Substitutions in a nanobody modelled against a Planctomycetaceae protein

The target was a carboxypeptidase regulatory-like domain-containing protein from Planctomycetaceae: MKLPHCFSTSILAGCLLLLSGCGGVSDAPTLVVVKGKVTLDGQPLETGNVLFVPIDGKGRADAGPVVKGEYELKCTAGEKRVEITSQVEADKPAADGLPDYKSRIPAKYNRATTLTATVKSSAENTIDFAVTSK

The starting binder was a nanobody (VHH): EVQLVESGGGLVQTGGSLRLSCTASGSIGGFYRAGWYRQVPGTQYELVAGIYSDGSTNYEDSVKGRFTISRDNAKNTLYLQMNSLKPEDTGMYYCAGVNFRTGQLSWGQGTQVTVSS

This is the structural model for those sequences.
């Protein structure tokens, strides 16, 4: 018997201290796998990150690394804005003396992205991205 | 891994102000993107405000002009200044950030904001 998603403490003594099952406030969202390929200027992006952000601002963002041109992450279904970065440590520390980072991928693919993806709840999601350095 | 701890929530009257703080155990400047999310129980999380490593910001439409996100890398702290609060701003507020190197999303424990009429 699975424990329910809902945590509820009842005044009803003897009703067990188990966490009773009901549709709960703390239910984890259903996650689906998304995978695909990322190219930079036609070549596999050796290292980087992909961030999926719900377009409507409802729900969490989810991220995964790009390794040797491939990525895999888990996220909720729905329409996503996609941000792609490939960070390297900058030559100089940030103003606070800590390490600083910069992306090799232009802002039009990350903070100013127009990339989107549709993540399906009941199908395998293979979604590829081709970005350019200019 | 970076730990995030929020503070500054509380009960406030409509029209009031609160300032949320989020302190990181590691460098907050190491986040590609950091921000504040909120959730009313039984609903989805909603991005309230975000700040990128270059200092650029974005806001949910319903908070534009009332909320200001900022960060102080020397204090390793992310802030959300909330002015002109409304009952619909009530919710649990979470700090979150995406690490540059790992792509990992770090998520705090949350701080409650309650706006009474």
């Amino acid at each position: 018997m699975k424990l329910p998603h809902c945590f509820s403490t009842s005044i009803l003594a003897g009703c067990l201290l188990l966490l009773s099952g009901c549709g709960g406030v703390s239910d984890a969202p259903t996650l689906v796998v998304v995978k695909g390929k990322v190219t930079l200027d036609g070549q596999p992006l050796e290292t980087g990150n992909v961030l999926f952000v719900p377009i409507d601002g409802k729900g969490r963002a989810d991220a995964g690394p790009v390794v040797k041109g491939e990525y895999e992450l888990k996220c909720t279904a729905g329409e996503k804005r996609v941000e792609i970065t490939s960070q390297v440590e900058a030559d100089k520390p940030a103003a606070d003396g800590l390490p600083d980072y910069k992306s090799r991928i232009p802002a039009k693919y990350n903070r100013a992205t127009t990339l989107t993806a549709t993540v399906k709840s009941s199908a395998e999601n293979t979604i590829d991205f081709a970005v350019t350095s200019k | 891994e970076v730990q995030l701890v929020e503070s500054g929530g509380g009960l406030v009257q409509t029209g009031g102000s609160l300032r949320l703080s989020c302190t990181a155990s590691g460098s907050i400047g190491g986040f590609y993107r950091a921000g504040w999310y909120r959730q009313v129980p039984g609903t989805q999380y909603e991005l309230v405000a975000g700040i990128y490593s270059d200092g650029s910001t974005n806001y949910e439409d319903s908070v534009k002009g009332r909320f200001t996100i900022s960060r102080d890398n020397a204090k390793n702290t992310l802030y959300l200044q909330m002015n002109s609060l409304k009952p619909e701003d009530t919710g649990m507020y979470y700090c979150a950030g995406v690490n540059f190197r790992t792509g990992q999303l770090s998520w705090g424990q949350g701080t409650q904001v309650t706006v009474s009429s």

The site comprised target strand residues, including N49, L51, R81, E83, T85, Q87 and Y101, and target loops bearing G57 to A61, N110 and R111. The nanobody met it with all three CDR loops and part of its framework. All structures and outcomes here are computed predictions, with no affinity measurements behind them. Numbering is sequential along each chain and follows no antibody scheme. Below, target residues are marked as such, and all others belong to the binder.

1. D54->N and S56->N were made together in CDR2. D54 had packed against target R111 and formed a salt bridge with it, while S56 had only grazed that arginine. The variant ranked about level with the starting design and was not kept. N54 still packed against target R111, and N56 made no stable contact, suggesting that the charge at position 54 was dispensable when a similarly shaped side chain remained.

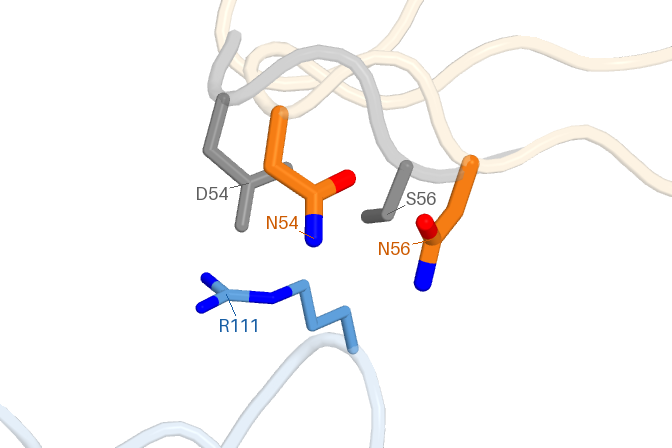
D54->N and S56->N beside target R111, with old side chains gray, new ones orange and target residues blue. Throughout, dashed lines are the polar contacts of just the one model drawn; some don't hold up in repeat predictions, and the text doesn't count them.

2. S27->N, Y52->G and G103->V altered one residue in each CDR. S27 had brushed target L98, Y52 had hydrogen-bonded to target E83 and packed against target E83 and R111, and the G103 backbone had hydrogen-bonded to target N49. This combination ranked lower than the starting design. It could not be placed reliably on the target. Removing the tyrosine ring or crowding the glycine position could each have been responsible.

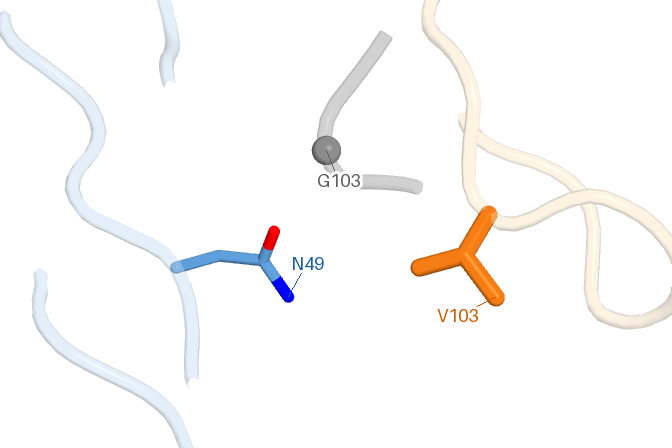
G103->V near target N49, overlaid on the earlier pose.

3. R101->Y replaced a CDR3 arginine that had lightly touched target Y101. The variant was inferior to the starting design by the score. No dependable binding arrangement emerged, and the arginine's marginal contact did not explain the loss.

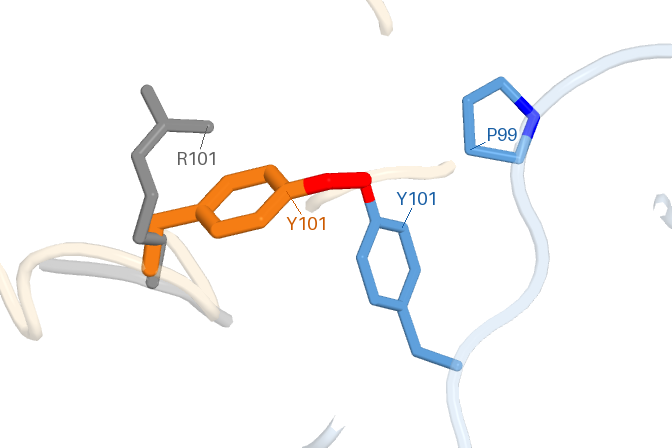
R101->Y with target P99 and Y101.

4. Y32->F in CDR1 was combined with F100->D and L105->A in CDR3. Y32 had hydrogen-bonded to target E83 and packed against target T85 and N110. F100 had rested on target Q87 and Y101, its backbone bonded to target N49, and L105 had grazed target A61. The variant ranked below the starting design, and its placement was uncertain. Plausible causes included losing the tyrosine hydroxyl and putting a carboxylate where an aromatic ring had packed.

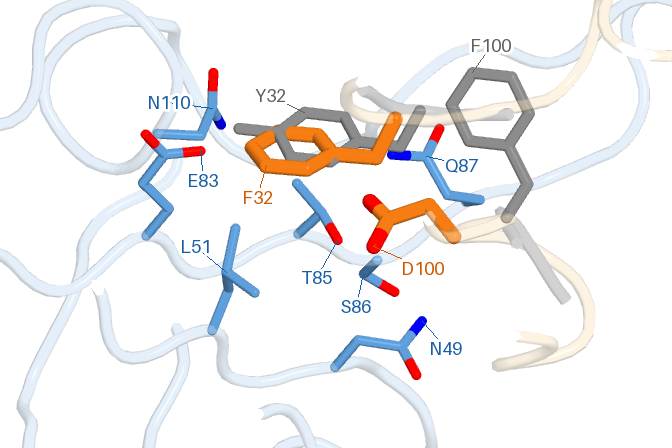
Y32->F and F100->D near target N49, E83, T85, Q87 and N110, overlaid on the earlier pose.

5. S53->N and S56->I replaced two CDR2 serines. S53 had made no stable contact, and S56 had just reached target R111. The variant ranked higher and became the best design so far. N53 lightly touched target Q87, and I56 remained at the fringe of target R111. Larger side chains may have fitted the rim better, but such faint contacts explained little.

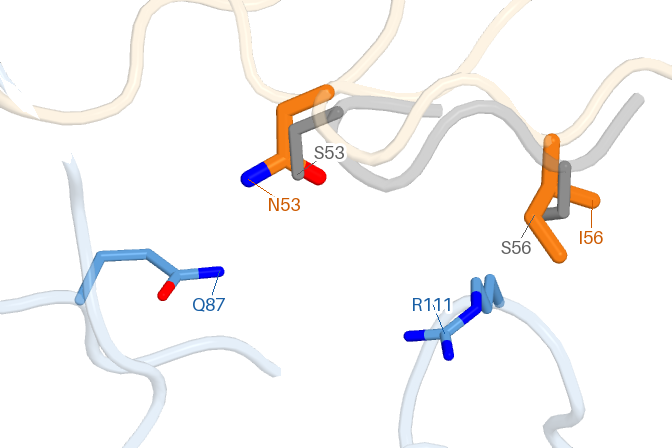
S53->N and S56->I with target Q87 and R111.

6. D54->G and R101->K came next. D54 had supplied packing and a salt bridge to target R111, and R101 had brushed target N49. The pair ranked lower than the best design so far. G54 made no stable contact, while K101 packed against target Y101. Since asparagine had been tolerated at position 54, lost packing or a more flexible loop seemed likelier causes than lost charge, although K101 could not be excluded.

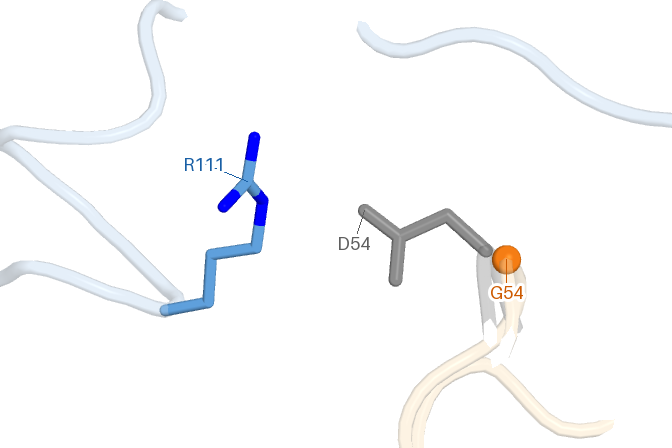
D54->G beside target R111.

7. Y32->A truncated a CDR1 residue that had hydrogen-bonded to target E83 and the backbone of target R111, and had packed against target E83 and T85. By the score, the variant was inferior. No reliable complex was predicted. This single substitution showed that Y32 mattered in itself, probably because tyrosine offered both a packing surface and a hydrogen-bond donor for the glutamate.

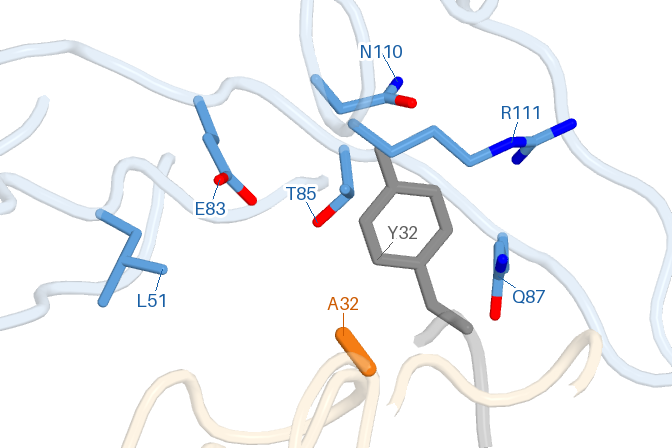
Y32->A among target E83, T85, N110 and R111.

8. R33->W in CDR1 accompanied Y52->F in CDR2. R33 had lain near the like-charged target R81, and Y52 had packed against target E83 and R111 while hydrogen-bonding to the glutamate. The variant ranked lower and had no well-defined position on the target. Any relief of charge repulsion may have been outweighed by the bulk of tryptophan or the missing hydroxyl.

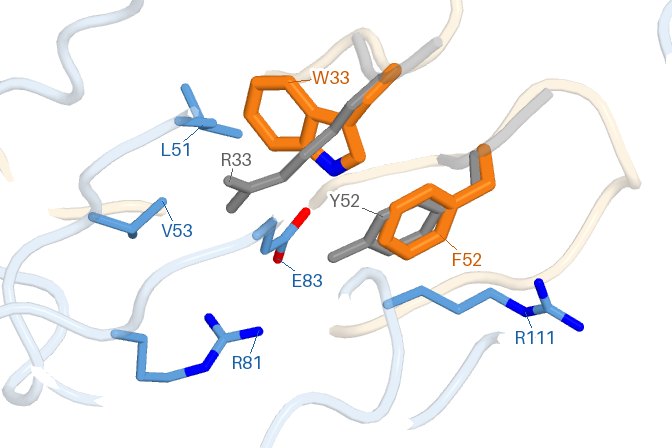
R33->W and Y52->F near target L51, R81, E83 and R111, overlaid on the earlier pose.

9. Y52->N and D54->H changed two CDR2 residues that had packed against target R111, the first also bonding to target E83 and the second forming the salt bridge. The variant ranked far lower, and its contacts could not be assigned with confidence. Asparagine was probably too short to replace the tyrosine, and histidine may have fitted poorly beside the arginine.

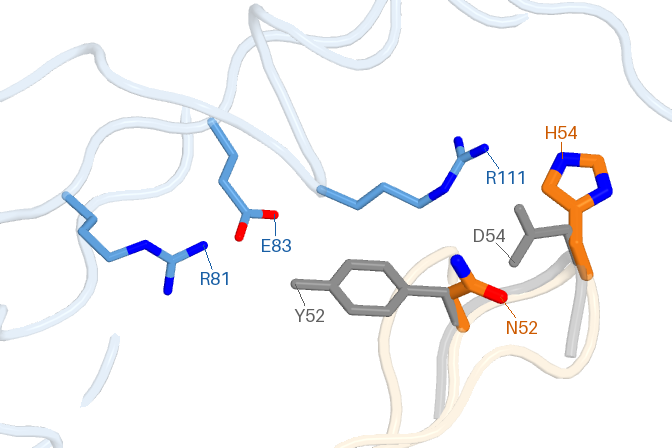
Y52->N and D54->H near target R81, E83 and R111, overlaid on the earlier pose.

10. N53->Q lengthened a CDR2 side chain that had grazed target Q87. The ranking was essentially unchanged, and N53 stayed. Q53 made the same light contact, consistent with a rim position that had room for another methylene group.

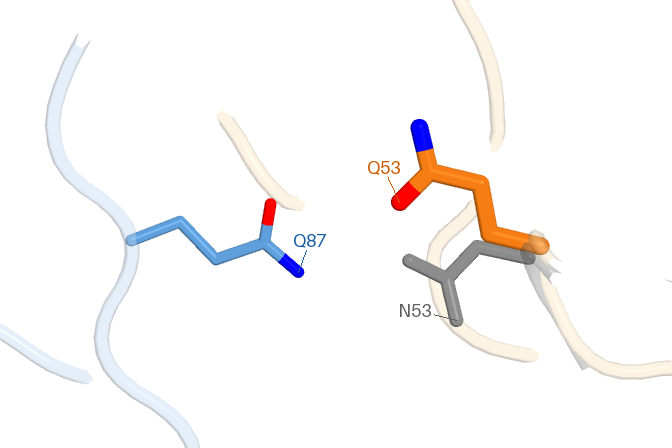
N53->Q beside target Q87, with the old binder overlaid on the new pose.

11. Y52->R was paired with N99->D in CDR3. Y52 had engaged target E83 and R111, and N99 had brushed target N49. The variant was far inferior by the score and yielded no trustworthy pose. Although arginine can pair with glutamate, here it may have been repelled by target R81 and R111 while giving up the ring's packing. The new charge at position 99 may also have contributed.

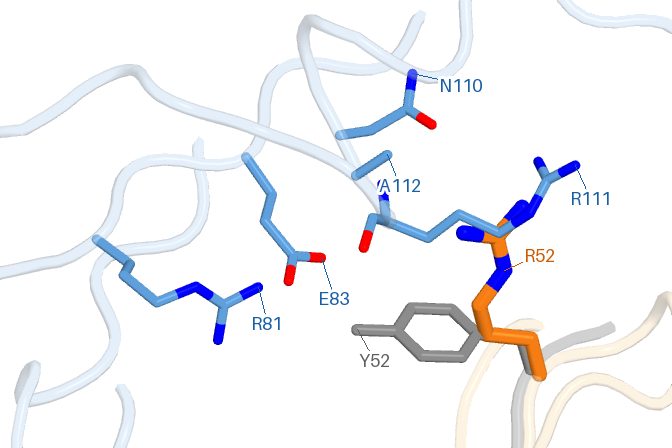
Y52->R near target R81, E83 and R111, overlaid on the earlier pose.

12. N53->L and F100->L introduced two leucines. N53 had lightly touched target Q87, and F100 had packed against target Q87 and Y101, with a backbone hydrogen bond to target N49. The variant ranked about the same and was not adopted. L53 kept the light contact, and L100 kept the packing without the hydrogen bond. A nonpolar side chain thus appeared sufficient at position 100, even without a ring.

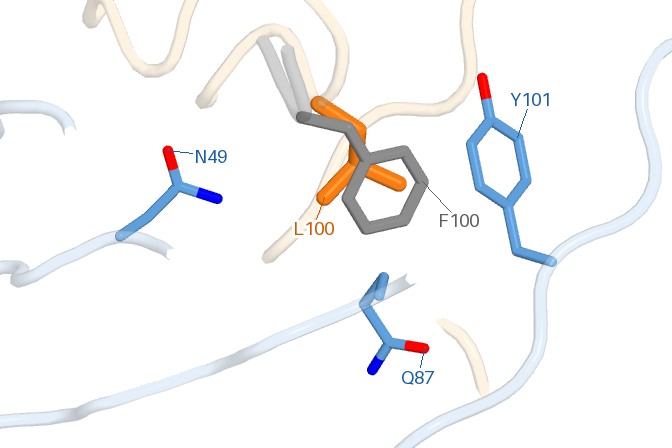
F100->L with target N49, Q87 and Y101.

13. G29->S in CDR1 was combined with the reversion I56->S. G29 had grazed target Y101, and I56 target R111. The ranking hardly moved, so neither substitution was kept. S29 made no stable contact, S56 still brushed target R111, and Y32 gained packing against target N110. Isoleucine therefore seemed inessential at position 56.

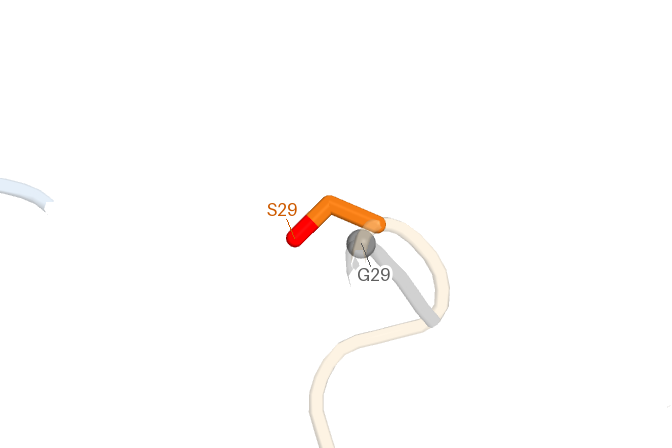
G29->S, with no target residue close enough to be drawn.

14. L105->M exchanged a CDR3 leucine that had packed against target A61. The variant was superior by the score and became the best design so far. M105 packed against the same alanine, so no new partner accounted for the gain. Its flexible, unbranched chain may have followed this target loop more closely.

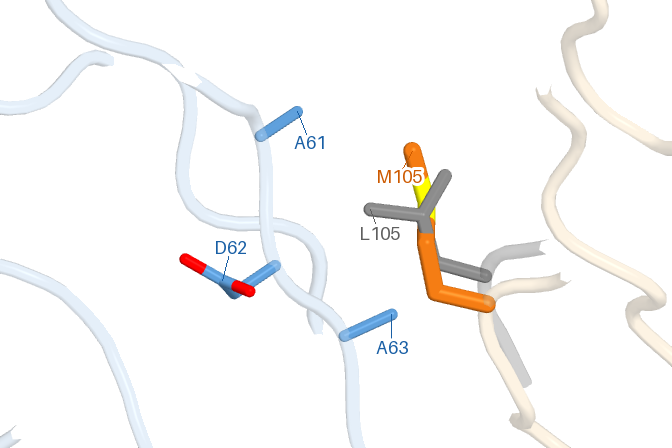
L105->M along target A61, D62 and A63.

15. G29->S was tested alone, replacing the glycine that had just reached target Y101. The variant ranked level with the best design so far, and G29 was retained. S29 brushed target P99, and framework N73 lost its packing against target L98. Neither peripheral contact appeared to matter much.

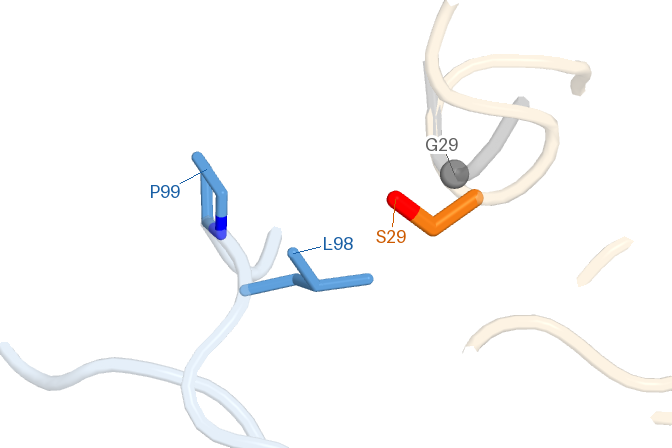
G29->S near target L98 and P99.

16. G30->Y, N58->D and Q104->L changed CDR1, CDR2 and CDR3, respectively. G30 had grazed target Y101, and the other two had made no stable contact. The variant ranked far higher, and all three substitutions were carried forward. Y30 packed against target Y101, whereas D58 and L104 still lacked stable contacts. Framework L47 regained a backbone hydrogen bond with target G57, while Y32 lost packing against target E83 and N73 against target L98. The new aromatic contact was the likeliest source of the gain, although no variant isolated it.

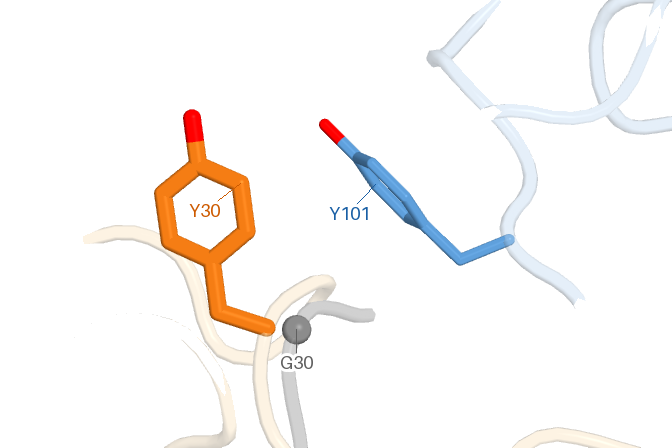
G30->Y beside target Y101.

17. G29->S, Y30->N and N53->S were made together. Y30 had packed against target Y101, G29 had grazed it, and N53 had brushed target Q87 and Y101. The variant ranked lower. N30 and the binder's R101 now hydrogen-bonded to target Y101, both serines made only light contacts, and the L47 bond to target G57 was lost. Polar contacts apparently did not replace ring packing, though the serines may have shared responsibility.

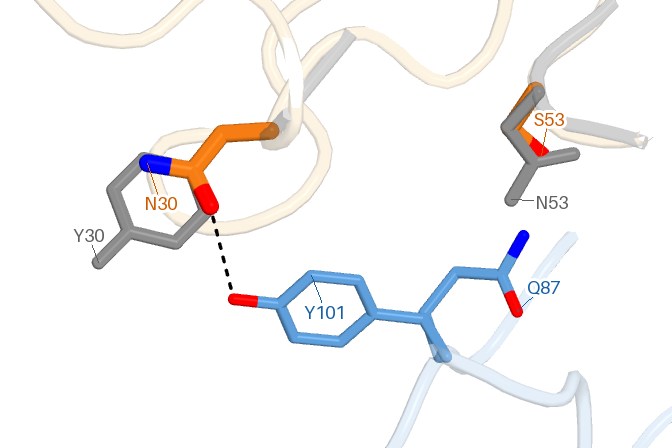
Y30->N and N53->S with target Q87 and Y101.

18. F100->Y added a hydroxyl to the CDR3 residue that had packed against target Q87 and Y101 and bonded through its backbone to target N49. The result was inferior by the score. Y100 kept all those contacts, and Y32 regained packing against target E83, so the contacts did not explain the decline. One possibility was a cost for partly burying the hydroxyl, consistent with the tolerance of leucine here.

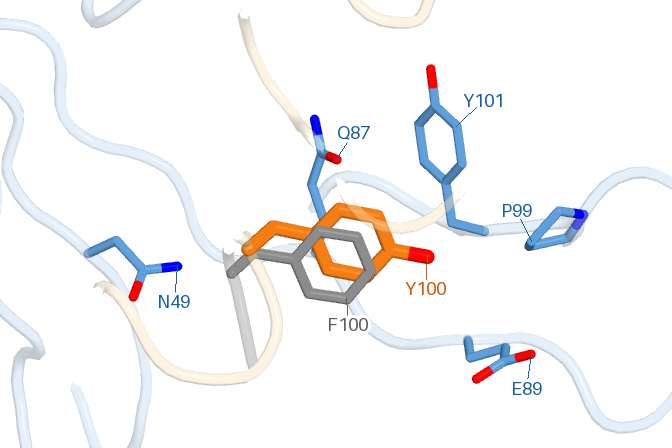
F100->Y among target N49, Q87, E89 and Y101.

The best design overall was variant 16, which carried G30->Y, S53->N, S56->I, N58->D, Q104->L and L105->M. It ranked far higher than the starting design, and its interface was predicted with confidence.

Final sequence: EVQLVESGGGLVQTGGSLRLSCTASGSIGYFYRAGWYRQVPGTQYELVAGIYNDGITDYEDSVKGRFTISRDNAKNTLYLQMNSLKPEDTGMYYCAGVNFRTGLMSWGQGTQVTVSS

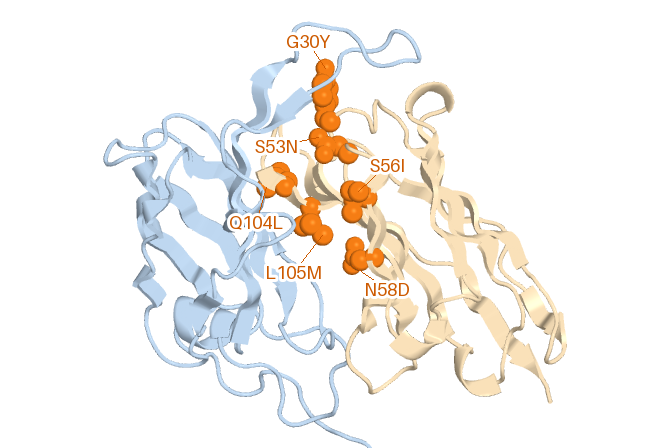
The final complex, with the target pale blue, the binder pale orange and side chains that differ from the start as orange spheres.

The predictions favored a binder with tyrosines at positions 32 and 52, both hydrogen-bonding to target E83, with their rings against target T85 and R111, respectively. Every variant that replaced either ranked lower, although only Y32 was tested alone. Position 54 appeared to need a side chain that packed against target R111, whether aspartate or asparagine. Around target Y101, the favored residues were tyrosine at position 30 and a nonpolar phenylalanine or leucine at 100. Methionine was preferred to leucine at 105, where it lay along target A61 to A63 in the final model. Positions 53 and 56 were more permissive.

The final model also included packing of V98 against target L51 and A63 and of W107 against target R60. Backbone hydrogen bonds ran from F100 and G103 in CDR3 and from framework G42, Y45 and L47. Of these residues, V98, W107 and the framework trio were never varied.

The predictions argued against removing the ring or hydroxyl at 32 or 52, placing glycine at 54, or putting a small polar residue at 30, though most of this evidence came from combined substitutions. They also disfavored a hydroxyl or negative charge at 100 and tyrosine at binder position 101.